Mutating a minibinder against a Serinicoccus AraC effector-binding domain

The target is an AraC effector-binding domain-containing protein from Serinicoccus, possibly a single domain of it.

Target sequence: MTEHAPALVTVDPRHAAVVSGLGLPAEEVRSFFDSAFRTLHRQLESQHLTPAGPAFAWFLGPPGDTTDVQVGHEIDLSFVPTAPVDTLQLPGGQAAQLVHEGSYDDLGRSWQRLVDWVRSQGLDSGGGLLEEYLTEPGPDVDPDTVRTRLSWFVTRQE

Starting minibinder: DDDDDWLIELMIALLIAISFLLYLYREYRKSSGGGDEDEEEIEKFIEYLDEVFEELIEIFKKRR

The two are predicted to dock like this:
Amino acid sequence: MTEHAPALVTVDPRHAAVVSGLGLPAEEVRSFFDSAFRTLHRQLESQHLTPAGPAFAWFLGPPGDTTDVQVGHEIDLSFVPTAPVDTLQLPGGQAAQLVHEGSYDDLGRSWQRLVDWVRSQGLDSGGGLLEEYLTEPGPDVDPDTVRTRLSWFVTRQE
Amino acid sequence: DDDDDWLIELMIALLIAISFLLYLYREYRKSSGGGDEDEEEIEKFIEYLDEVFEELIEIFKKRR
């Protein structure tokens, strides 16, 4: 069983292709993801490109009944998007980061651990939230082996 | 209040993760196309993920 402690890391900016879900109600999340990634992967395939990194979800919205989310992949600079796909520069800087391995119940606990850790470090948590989906599909479908990298972009409090 | 706000964000993040897994394994099902054993195991996992998603939606709606 792999356990990760939260850590503060410095990351570089990344060039990404995304589809935006604005004001997205919770019950529409599943269909949004299906449509978004299907569209993005079709455009990549038509240009003979593959993702340059794992799939991700980028959150900037406030808490509420809906969320603003952008989903996509890091991509090569040669990629030319067509609506609804657009490009996004994922930020560089400091992030509180945790790699979660396990079921969905454990994922929520891992986010809570990250939140608690950020507060305990006196960090300003005004930056965005990033989920990166590290697991590739395979014939052995075990929820306990799903890996998700959680990042919360932060600044140091003065 | 503020505690409820963070719980809502965590639940949305979880729904997002499950939604991506559903997409991923449905795409895997299409591309693998062949083995009876693989197809059956993947279908069971997709069914499991759909059930988890629906349970989370009900929990989310109850908090409203």

All structures and effects described here came from computation, and none was measured in an experiment.

Round 1 tested W6V against the starting design, which served as the first reference. Trp6, in the binder's first helix, lay against the target's Val115 and Trp152. Predicted affinity was essentially unchanged, and the reference was kept. Valine only grazed the target's Val115 and Arg119, which suggests that the large indole ring contributed little net binding in this design.

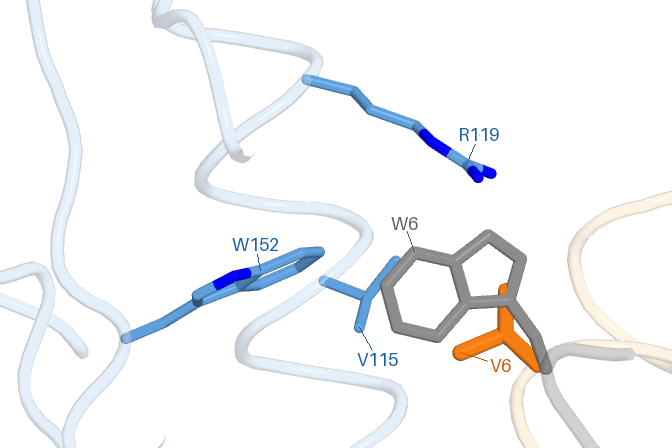
W6V near the target's Val115, Arg119 and Trp152, with the old side chain in gray, the new one in orange and target residues in blue. Dashes in these pictures mark polar contacts in a single prediction; the text counts only contacts that most of the models share.

Round 2 combined L24F and Y25W in the first helix. Both original residues touched Pro137 in a target loop, and the binder's Tyr25 also reached the target's Val141. The pair ranked lower and was dropped. No reliable bound structure emerged, so crowding of the loop by larger side chains remained only a possibility.

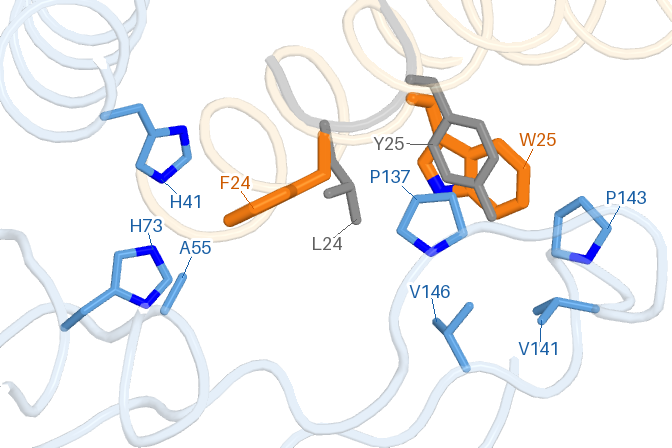
L24F and Y25W with the target's His41, Ala55, Pro137 and Val141.

Round 3 made the single mutation Y23F. The binder's Tyr23 rested on Asp34, Phe37 and His41 of a target helix and formed a hydrogen bond to that histidine. The result was a predicted loss, with no dependable placement of the binder. Phenylalanine lacks only the hydroxyl group of tyrosine, so the hydrogen bond was probably important.

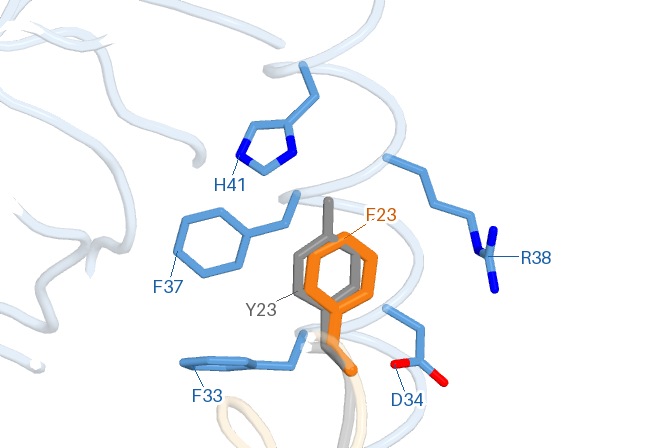
Y23F beside the target's Asp34, Phe37 and His41.

Round 4 introduced D5V and L15I in the first helix. The binder's Asp5 had no consistent target partner, and its Leu15 just brushed the target's Ala26 and Val29. The combination was computed to be unfavorable and left the binding mode uncertain. Such sparse contacts did not explain the loss, although both new residues are beta-branched and may have suited a helix less well.

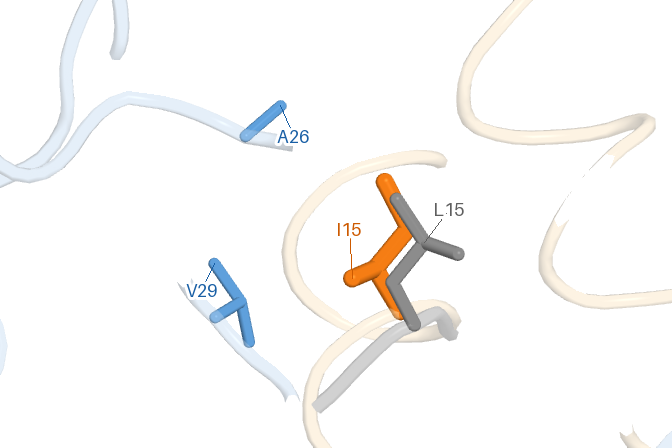
L15I near the target's Ala26 and Val29.

Round 5 brought together D5M, Y23G and Y28M. On the binder, Asp5 was free of lasting contacts, Tyr23 held its hydrogen bond to the target's His41, and Tyr28 covered the target's Pro137 and Gly138. These mutations were predicted to weaken binding, and the complex could not be modelled with confidence. Glycine removes both the ring and the hydroxyl at position 23 and loosens a helix, making it a plausible cause, though it was not tested alone.

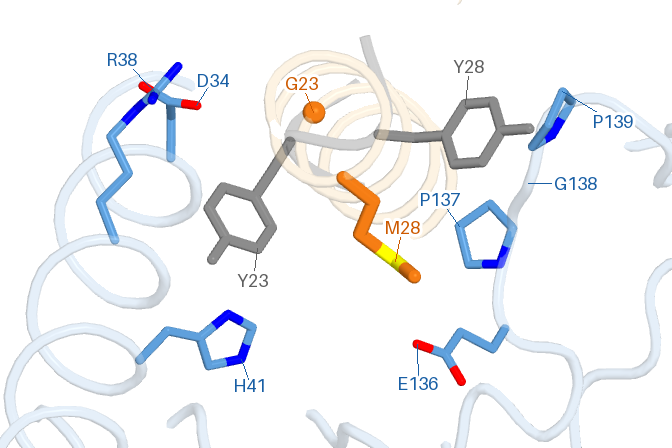
Y23G and Y28M with the target's Asp34, His41, Pro137 and Gly138.

Round 6 paired L10I with I18P. In the binder's first helix, Leu10 touched the target's Trp111 and Gln112, while Ile18 touched the target's Tyr104. The variant ranked lower and had no well-defined position on the target. Proline cannot donate the backbone hydrogen bond that a helix needs, so I18P was the likelier culprit.

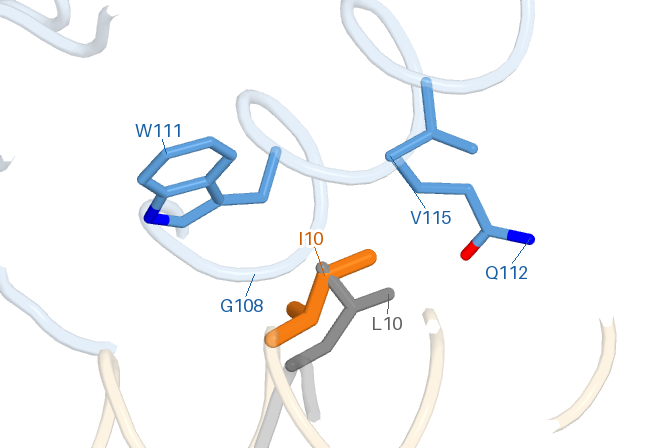
L10I beside the target's Trp111 and Gln112.

Round 7 moved to the binder's second helix with E54Y. Glu54 formed a salt bridge with the target's Arg30. Predicted affinity decreased, and no trustworthy complex was obtained. A neutral tyrosine cannot replace that charge pairing, which suggests that the arginine favored an acidic partner here.

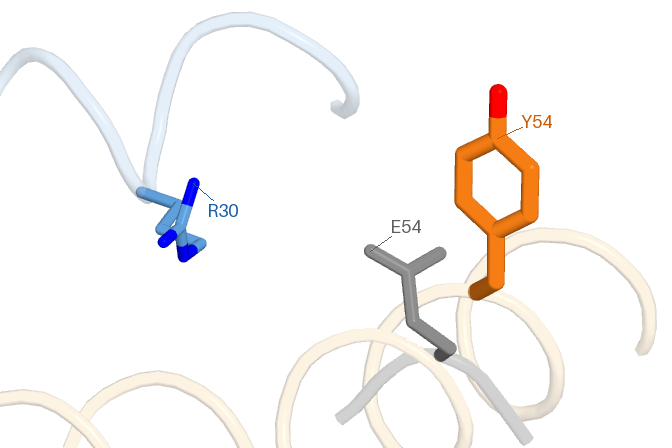
E54Y next to the target's Arg30.

Round 8 combined S19G, Y23H and E54V. The binder's Ser19 sat against the target's Val29, Arg30 and Phe33 and hydrogen-bonded to the Arg30 backbone. Its Tyr23 and Glu54 paired with the target's His41 and Arg30, respectively. This was another predicted loss, with the bound arrangement unresolved. Each mutation altered a polar interaction, and any of them could have been responsible.

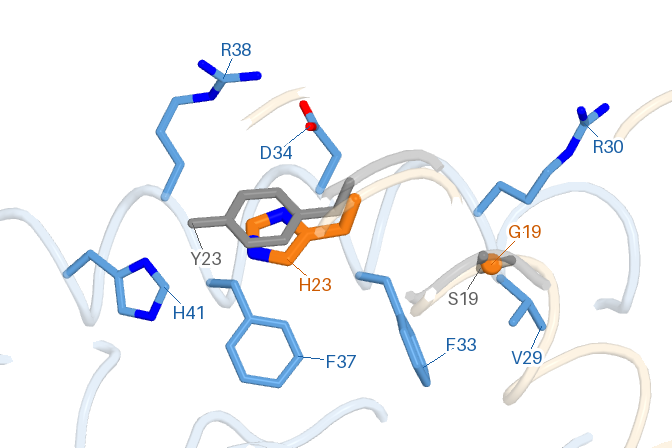
S19G and Y23H with the target's Val29, Arg30, Phe33 and His41.

Round 9 tested I57W in the second helix, where the binder's Ile57 leaned on the target's Ala26 and Glu27. The mutation was computed to be unfavorable and gave no convincing bound model. Tryptophan may have been too bulky for a place so close to the start of the target helix.

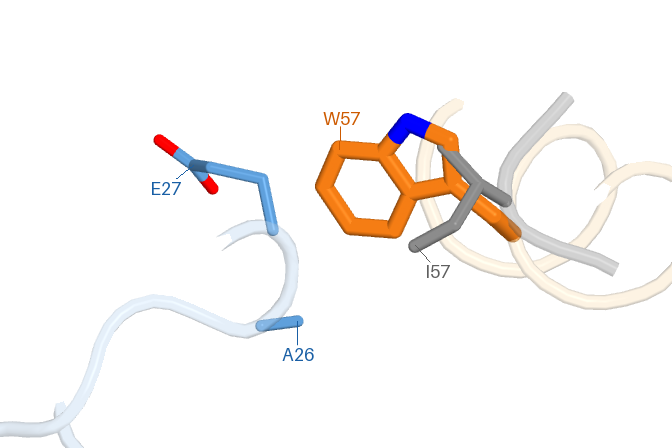
I57W beside the target's Ala26 and Glu27.

Round 10 made L10Y, L14M and A17W along one face of the first helix. The binder's Leu10 contacted the target's Trp111 and Gln112, its Leu14 contacted Tyr104 and Leu107, and its Ala17 lightly touched Leu107, Glu131 and Tyr133. The design ranked lower and could not be placed reliably. The added aromatic bulk may have overfilled this part of the interface.

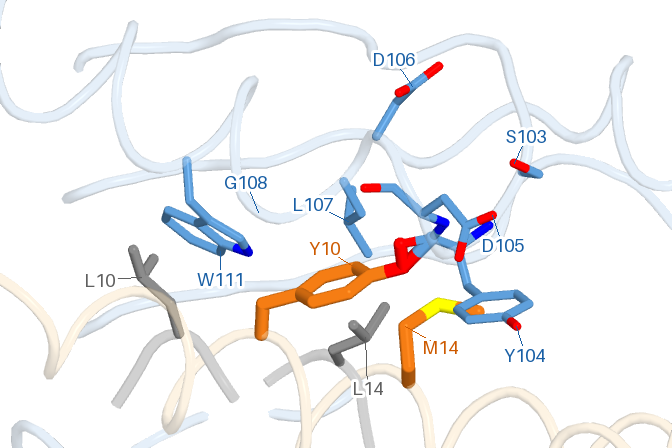
L10Y and L14M with the target's Tyr104, Leu107 and Trp111.

Round 11 joined I16A to Y23H. The binder's Ile16 nestled among the target's Val29, Phe33 and Phe59, and its Tyr23 engaged the target's Asp34, Phe37 and His41. Predicted affinity fell, again without a clear binding mode. Every variant lacking Tyr23 had so far lost ground, so Y23H could have accounted for the result, leaving the effect of I16A open.

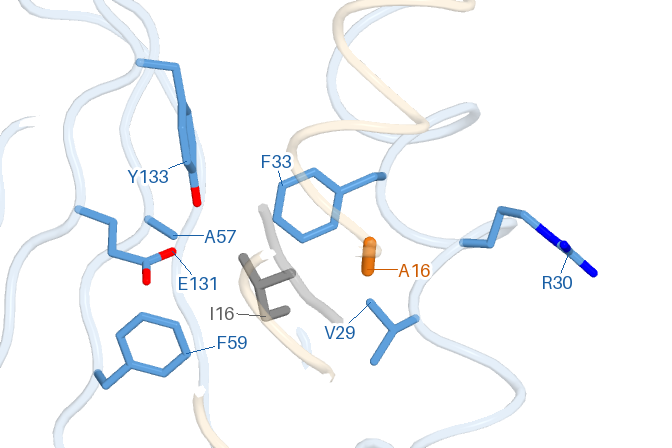
I16A, laid onto the reference pose, near the target's Val29, Phe33 and Phe59.

Round 12 changed two binder glutamates through E9A and E41R. Glu9, in the first helix, touched the target's Pro63, while Glu41, in the second, only skimmed the target's Val141. The pair was predicted to strengthen binding and became the reference. Ala9 kept the proline contact, and Arg41 formed a salt bridge with the target's Asp140 and a hydrogen bond to its Pro139 backbone. Reversing the charge beside an acidic loop was a reasonable explanation, although alanine may also have suited the nonpolar proline better.

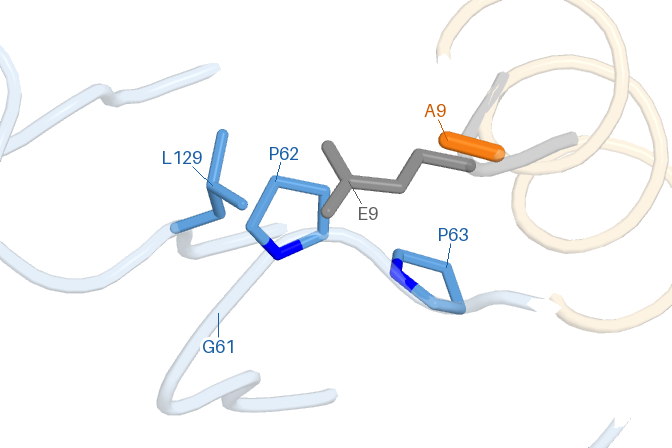
E9A beside the target's Pro62 and Pro63.

Round 13 added A13M to this reference. Ala13, in the binder's first helix, made only marginal contact with the target's Leu107, Trp111 and Glu131. The mutation gave a predicted gain and was carried forward. Methionine reached the target's Phe59, Pro63, Trp111 and Leu129, although the binder's Ser19 lost its hydrogen bond to the target backbone. The long, flexible side chain apparently filled a hydrophobic pocket that alanine had left largely empty.

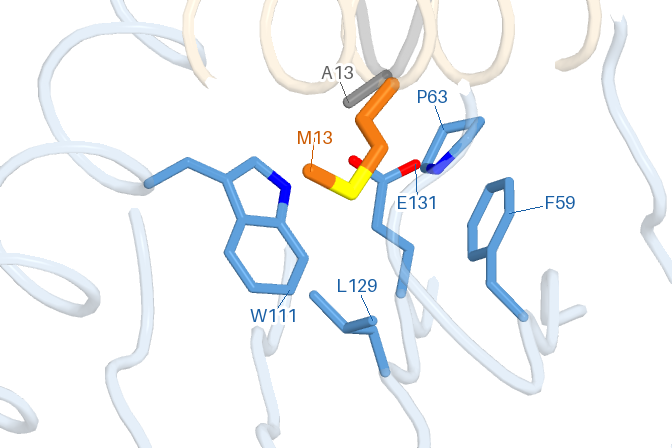
A13M among the target's Phe59, Pro63, Trp111 and Leu129.

Round 14 tested I18V, K30S and I57L. The binder's Ile18 touched the target's Tyr104, its Lys30 lay near the similarly charged Arg38 of the target, and its Ile57 met the target's Ala26 and Glu27. The design ranked about level with the reference and was not adopted. Val18 and Leu57 preserved the old contacts, while Ser30 had no regular partner. Similar aliphatic residues seemed interchangeable at these sites, and removing the possible repulsion brought no evident benefit in this combination.

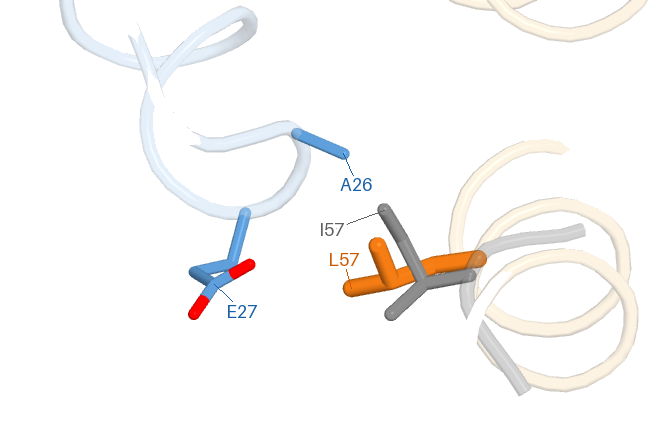
I57L against the target's Ala26 and Glu27.

Round 15 combined D3E, L24F and Y48F. The binder's Asp3 had no persistent target contact, its Leu24 touched the target's Pro137, and its Tyr48, in the second helix, lay on the target's Tyr104. The predicted loss was large. Glu3 remained unengaged and Phe48 lost the tyrosine contact. Phe24 gained contacts with the target's Phe37, His41 and Ala55, but the binder's Phe20 came away from Phe37. The new ring may have displaced a better-fitting neighbor, consistent with round 2, although Y48F could also have been costly. Extra contacts at one position did not guarantee a better interface.

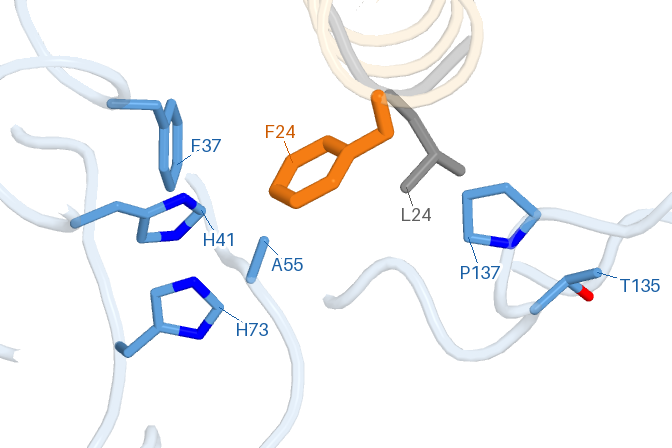
L24F among the target's Phe37, His41, Ala55 and Pro137.

Round 16 made Y28F near the end of the first helix, where the binder's Tyr28 covered the target's Pro137, Gly138 and Pro139. The computed effect was neutral, so the reference stood. Phenylalanine covered the same stretch of loop, implying that the ring was sufficient and the hydroxyl dispensable.

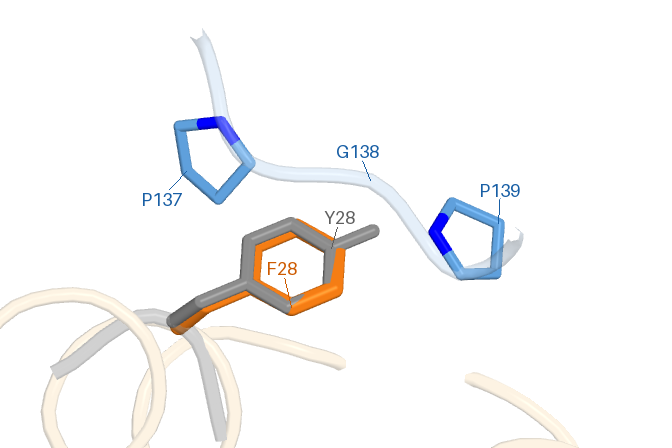
Y28F over the target's Pro137, Gly138 and Pro139.

Round 17 paired Y23F with F45M. The binder's Tyr23 now touched the target's Phe37, Arg38 and His41 and still hydrogen-bonded to the histidine, while Phe45 in its second helix touched the target's Val141 and Pro143. The variant ranked lower. Phe23 stayed against the target helix without the hydrogen bond, and Met45 shifted to the target's Asp142 and Pro143. Together with round 3, this pointed to the hydroxyl of Tyr23, though F45M may have contributed.

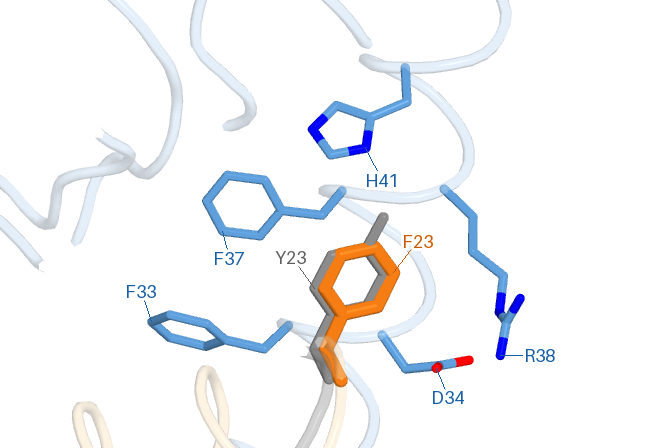
Y23F with the target's Asp34, Phe37, Arg38 and His41.

Round 18 combined L10I, I16A and K30R. The binder's Leu10 lay on the target's Trp111 and Gln112, its Ile16 sat among the target's Val29, Phe33 and Phe59, and its Lys30 was near the target's Arg38. Predicted affinity increased greatly, and this design became the reference. Ile10 added a contact with the target's Gly108, Ala16 retained only the target's Phe33, and the binder's Arg30 made no stable contact. Elsewhere on the binder, Asp3 formed a salt bridge with the target's Arg119, Trp6 reached the target's Leu129, and Ser19 recovered its hydrogen bond.

The smaller residue at position 16 may have let the helix settle more closely, but no mutation could be credited alone. L10I and I16A had both appeared in lower-ranking variants, with other partners and before Met13 was present. A loss for a combination therefore did not rule out its members.

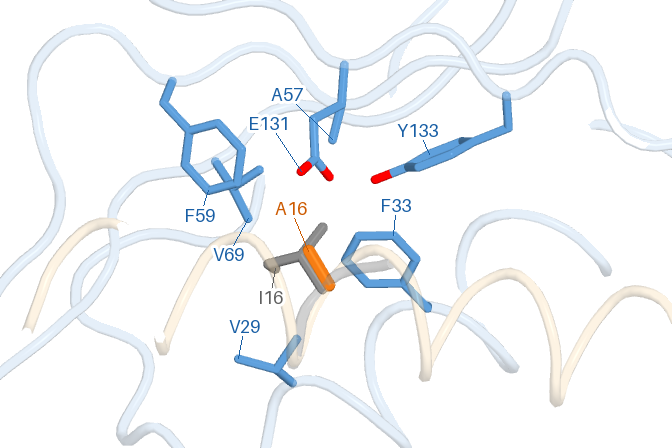
I16A near the target's Val29, Phe33 and Phe59.

The round 18 design was the best overall, carrying E9A, L10I, A13M, I16A, K30R and E41R. It ranked far higher than the start, and its interface was predicted with confidence.

Final minibinder: DDDDDWLIAIMIMLLAAISFLLYLYREYRRSSGGGDEDEERIEKFIEYLDEVFEELIEIFKKRR

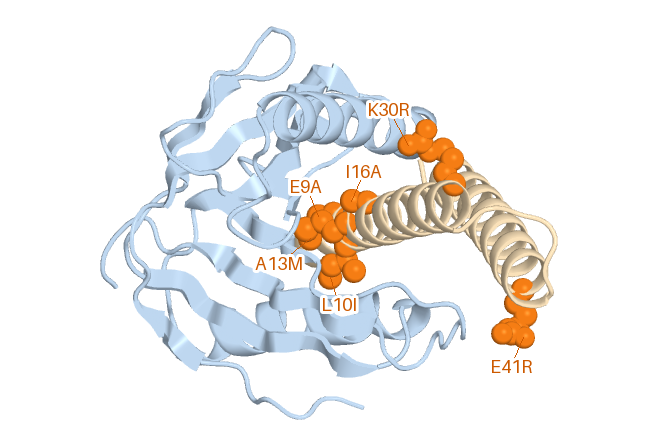
The final complex, with the target in pale blue, the binder in pale orange and the side chains that differ from the start as orange spheres.

For this target, the predictions favored a hydrophobic first helix with carefully sized side chains. Methionine at binder position 13 suited the pocket lined by the target's Phe59, Trp111 and Leu129, and the best combination placed Ala9, Ile10 and Ala16 around it. The binder's Phe20, never mutated, lay against the target's Phe33, Phe37 and Tyr133. Position 23 favored tyrosine, apparently for its hydrogen bond to the target's His41, whereas either tyrosine or phenylalanine served at position 28.

On the second helix, the predictions favored complementary charges: Glu54, alongside the untested Asp50, facing the target's Arg30, and Arg41 facing the target's Asp140. Isoleucine or leucine fitted at position 57. The predictions argued against replacing Tyr23, removing the charge at position 54 or putting tryptophan at 57. Less certainly, because these were tried only in combinations, they also disfavored proline within the first helix, large aromatic rings at positions 10, 17 and 24, and the loss of Tyr48.